The target is the antitoxin SocA-like Panacea domain-containing protein from Candidatus Roizmanbacteria, or possibly one domain of it.

Target sequence: MTQRQTQYLIFFLYLKRLQKNSEIPSPLKLEFYIAILIALKYKNKFFIRPNYKVDHVGKPYSHAPGNYGDIDVYSDMIYWLVEVTLIRNKAQQLNNETSSVIRHLNSDEEFKDHSNKYLSLIAPIIHVDTKDYFDISLIKSKVQGKKIYIKPYNIENFLSITLARNNLLDMENYSKRIFKEFSLN

Starting binder: MKSRKERRKEQYIFWQRQRRYLRFMLKELKRDPSLSPKEKREIYEAIEFYEEFVDERLKELKK

Backbone model:
């Protein structure tokens, strides 16, 4: 695993370098890198389905259709939605990357029967209003008896966790800290 | 609103194209003069590992 973790980091850095002068839009580059990183780490455990579109040579050229998440990571009982944005503006991040993402996590017809659901939002910066929205959504889900775990990440934090830690456990631990803060067990 | 069959067909095409792009990345890797032989070998191994994943996806989607 340590050798594989080093290989993933080296590959990720090379991919960033190779794509520096590519014509791929920056938000799609980030989705592309994140999808590959997850696949390298979890190929033996999960199905990984990026929903961005690729051209005839496999180069990303378009975001996922409006009714799709960015990257679906799943097994028979686990659904992990990975949403990736470069939105830095406080109001835009809150308006565009909160309710729609939560609605998708909860309402996706393909994954509605998956009992354990996880959400990672990845952005260059996570504004406090965005964090608060997700924390409140966590609390509502916990009160409803749902096994839903949500964590917003900046890009560096997500990379660090992915290279060194268990991603699902990290989201669980974050969510449990939020539950404890609100005196929920 | 796409059927399960249509979604599987789309995924098959997606992964075929991804494999094509990996081969392009390997070509670029071989020609990169700024990388040491050790660095190239490590990146090659990572790409090969990802290609195994892609091949497994393609086999599964053919069923």

All structures and binding effects described here are computed predictions, not measurements.

## Variant 1: Y21F

With Y21F in the binder's first helix, predicted affinity falls. Phenylalanine still lies against target F32, G58 and K59, but loses the hydrogen bond to Q19 and the side-chain packing on V57. The hydroxyl probably helps seat the ring.

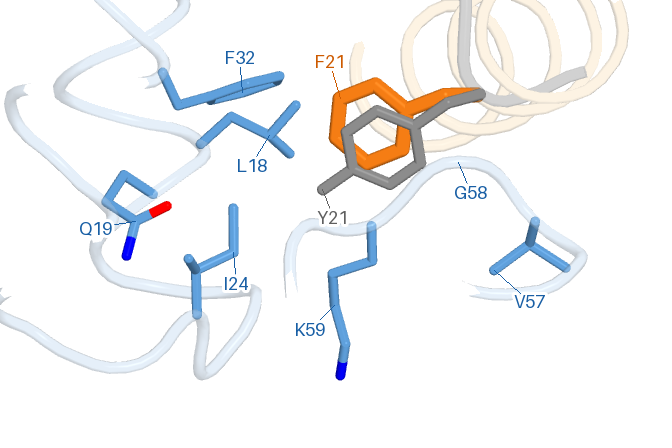
Y21F with target Q19, F32, V57, G58 and K59 in blue, the old side chain in gray and the new in orange. Only one of the repeated predictions is pictured each time, with dashes for its possible hydrogen bonds; the text goes by what most predictions agree on, which may be fewer bonds.

## Variant 2: Y50Q

Y50Q, in the second helix, comes out far behind in the prediction. The tyrosine covers target I36, A39 and L40, and with glutamine the model cannot place the binder reliably. A smaller, polar side chain seems a poor match for this hydrophobic patch.

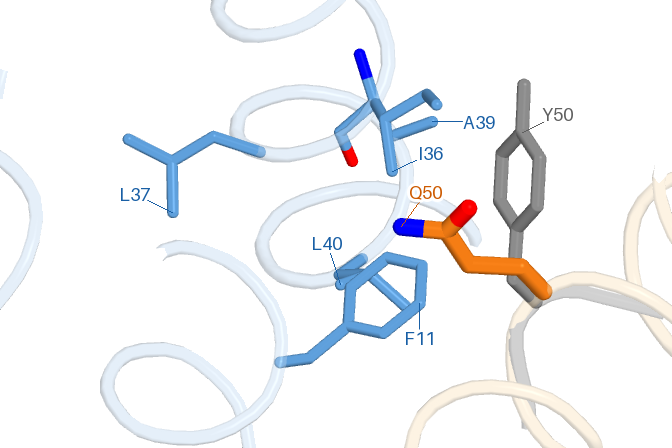
Y50Q, laid onto the parent's pose, with target I36, A39 and L40.

## Variant 3: R57Q

The predicted effect of R57Q, late in the second helix, is positive, and this variant becomes the parent. Arginine rests on target F47, whereas glutamine only grazes F47 and I48; binder E56 gains packing on target K43. Shedding positive charge near K43 may help, though the contacts do not establish that.

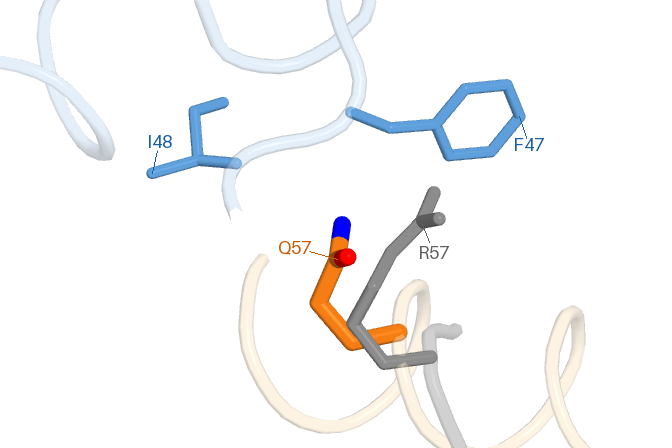
R57Q with target F47 and I48.

## Variant 4: F24W

F24W improves the modelled interface and is carried forward. The phenylalanine, on the first helix, has no consistent partner, but the larger indole reaches target L18, plausibly burying more hydrophobic surface. Nearby, binder Y21 picks up target L15, and binder L22 picks up target F11.

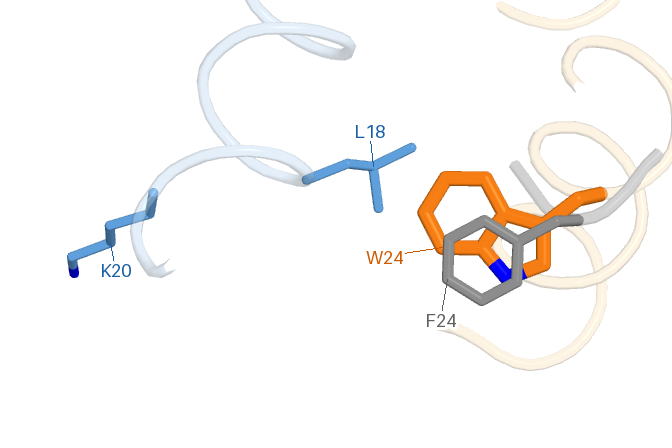
F24W with target L18 and K20.

## Variant 5: R17G

R17G makes the binder much less likely to bind, by the model. The arginine lies along the target loop at V54, D55 and H56, hydrogen-bonding to the V54 backbone. Glycine only brushes V57 and G58. Losing that grip is the likely cost, and glycine may also loosen the first helix.

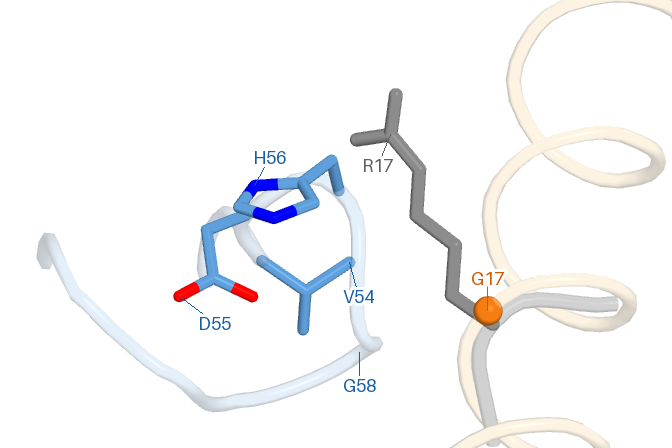
R17G with target V54, D55, H56 and G58.

## Variant 6: Q18F

Predicted affinity falls sharply with Q18F. Glutamine sits lightly against target F32, V54 and G58, while phenylalanine packs on F11 and I36. The binder shifts, and its R7 loses a hydrogen bond to target N51. The ring apparently finds hydrophobic partners at the expense of the overall fit.

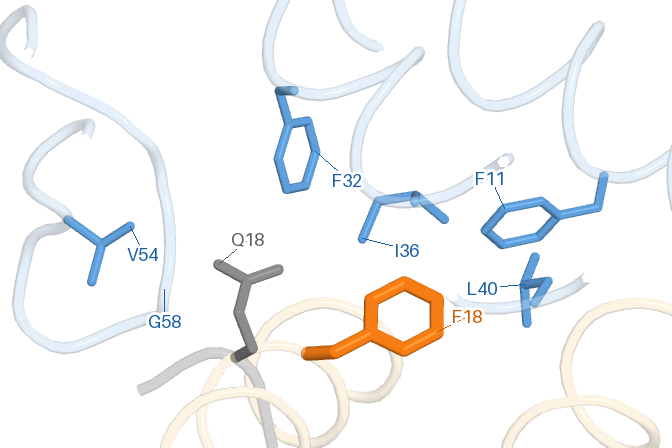
Q18F with target F11, F32, I36, V54 and G58.

## Variant 7: R20Y

The modelled interface deteriorates with R20Y, in the first helix. Both side chains touch target V57, but only arginine hydrogen-bonds to the H56 backbone. That suggests a long, flexible donor suits this loop better than a ring.

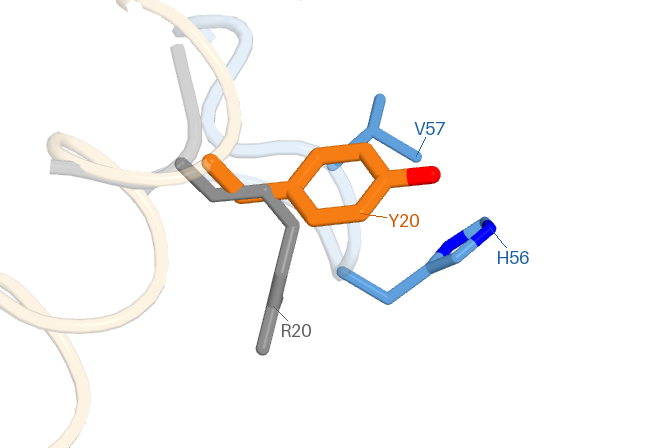
R20Y with target H56 and V57.

## Variant 8: F53N

F53N comes out ahead in the prediction and joins the parent. At this second-helix position, asparagine keeps the contacts with target A39 and K43 but gives up I48. Neighbors rearrange, with binder A46 reaching target I10 and binder E56 reaching target N44. Less bulk may let the helix settle, although other contacts are lost and the cause is unclear.

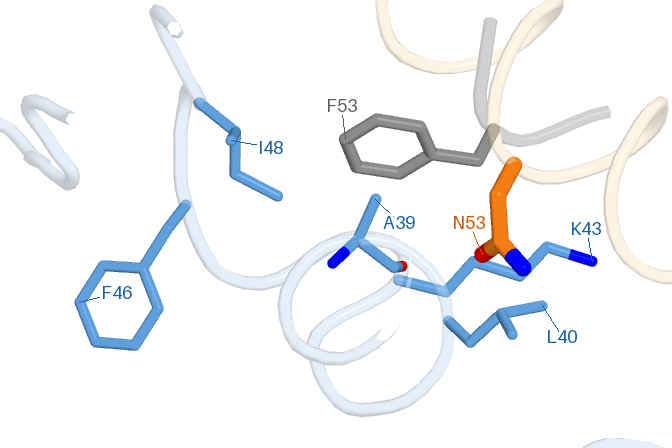
F53N with target A39, K43 and I48.

## Variant 9: E42S

E42S, early in the second helix, has a strongly negative predicted effect. Serine packs on target I10, which glutamate only skims, so the local contact does not explain it. Farther away, hydrogen bonds disappear from binder R7 to target N51 and from binder Q11 to target I48 and Y74.

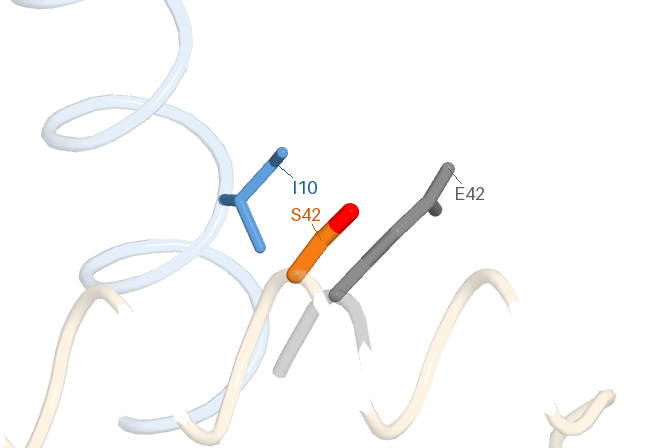
E42S with target I10.

## Variant 10: E42D

With E42D, predicted affinity falls. Aspartate makes only glancing contact with target Q7 and I10, and binder N53 loses target K43. Charge alone is evidently not enough. Serine and aspartate are both shorter and poorer helix formers than glutamate, which could account for both results.

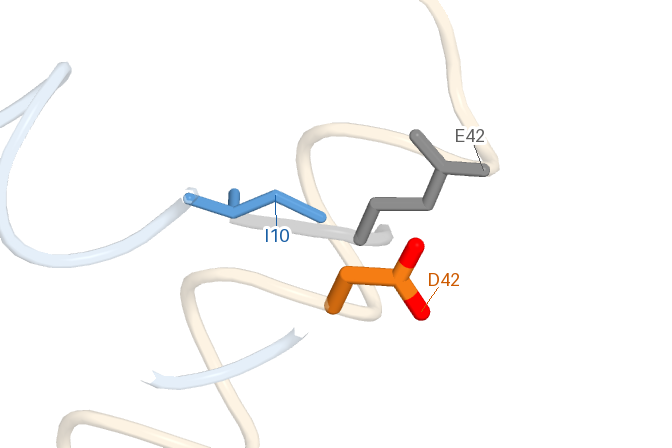
E42D with target I10.

## Variant 11: Q11G

Q11G comes out behind in the prediction. From the first helix, glutamine packs on target R49 and hydrogen-bonds to Y74 and the backbone of I48, on a strand. Glycine makes no lasting contact, so the loss of this polar attachment is the probable cause.

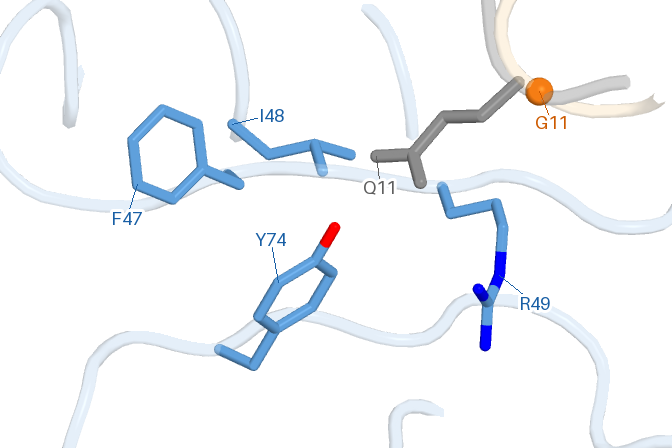
Q11G with target I48, R49 and Y74.

## Variant 12: E60D

By the model, E60D, near the binder's C-terminus, is far less likely to bind. Either acid rests on target F47, so that contact offers no explanation. The losses lie elsewhere: binder Q11 and W15 no longer hydrogen-bond to the target's I48 backbone, and Q11 also lets go of target Y74.

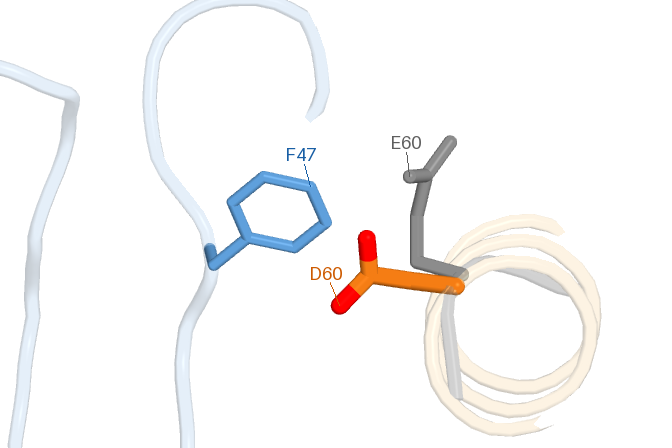
E60D with target F47, the parent laid onto the new pose.

## Variant 13: F49A

Predicted affinity rises with F49A, which becomes the parent. Phenylalanine reaches from the second helix to target R4, Y8 and L40; with alanine the binder shifts, and this position sits against A39, L40 and K43. Binder Q18 gains a hydrogen bond to target Y52 and binder W15 packs on target R49, while binder R7 loses its salt bridge to target D72. Removing the ring seems to allow a better seating of both helices.

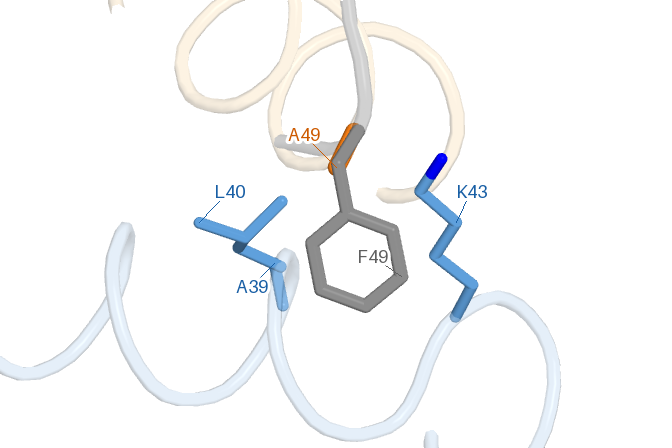
F49A with target A39, L40 and K43, the previous parent laid onto the new pose.

## Variant 14: Y21Q

The modelled interface deteriorates badly with Y21Q. In this parent, tyrosine contacts target K20, F32, V57, G58 and K59 and hydrogen-bonds to N21. Glutamine keeps only F32 and G58, bonding to the G58 backbone, and the binder shifts. Taken with Y21F, this suggests the site needs both ring and hydroxyl.

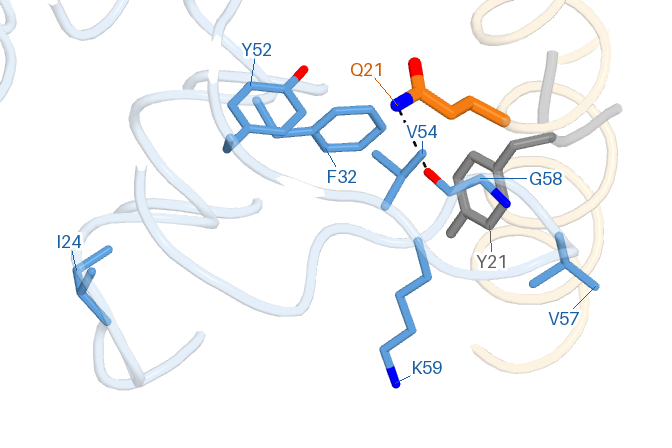
Y21Q with target F32, V57, G58 and K59.

## Variant 15: Y50F

Y50F leaves predicted affinity essentially unchanged, so the parent stays. Phenylalanine covers target A35, I36, A39 and P50 just as tyrosine does. Set beside Y50Q, this implies that the ring matters here and the hydroxyl is dispensable.

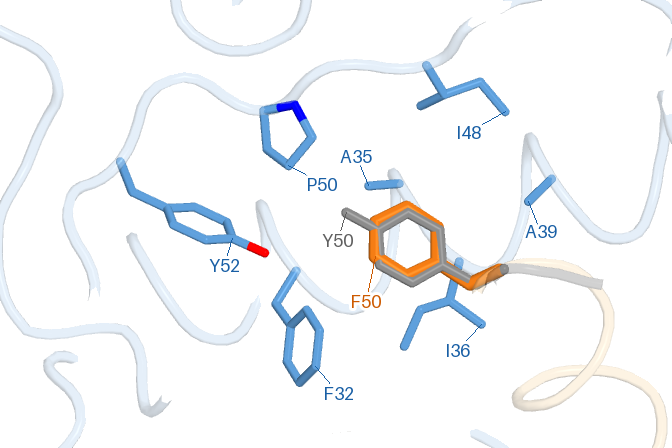
Y50F with target A35, I36, A39 and P50.

## Variant 16: I47M

I47M, in the second helix, comes out far behind in the prediction. Isoleucine scarcely meets target I36, whereas methionine extends to F11 and Y14. Meanwhile binder Y21 loses target K20 and N21, and binder L22 loses target F32. The longer side chain may unsettle the neighboring helix.

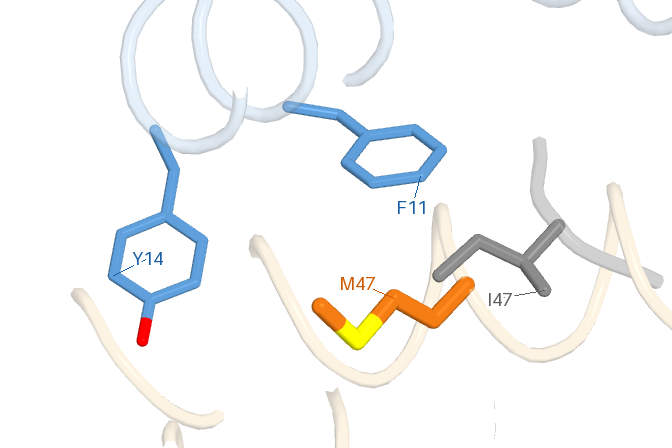
I47M with target F11 and Y14.

## What the predictions favor

The best design carries F24W, F49A, F53N and R57Q. It comes out far ahead of the start in the prediction, with a confidently modelled interface.

Final binder: MKSRKERRKEQYIFWQRQRRYLRWMLKELKRDPSLSPKEKREIYEAIEAYEENVDEQLKELKK

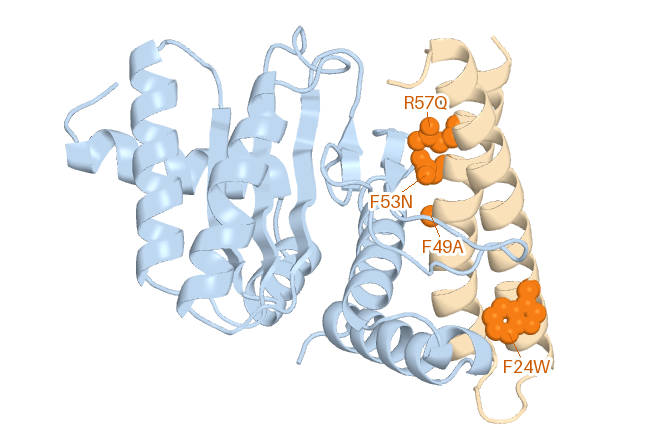
The final complex, with the target pale blue, the binder pale orange and the mutated side chains as orange spheres.

On the binder's first helix, the predictions favor arginines at 17 and 20 along the target's V54–H56 loop, tyrosine at 21 against F32 and V57–K59, and tryptophan at 24 on L18. Glutamine at 18 suits target Y52 and G58. Glutamine at 11 beats glycine, although it has no steady contact in the final pose.

On the second helix, they favor an aromatic ring at 50 over target I36 and A39, flanked by smaller residues: alanine at 49 and asparagine at 53. Glutamine fits at 57, and both it and N53 end up hydrogen-bonding to the target's I48 backbone. Glutamates at 42 and 60 are best kept, for reasons their own contacts do not reveal.

The changes to avoid are removing the ring at 21 or 50, trading the loop-binding arginines for glycine at 17 or tyrosine at 20, and introducing phenylalanine at 18 or methionine at 47. Those last two gain hydrophobic contact with target F11, yet predicted affinity drops steeply.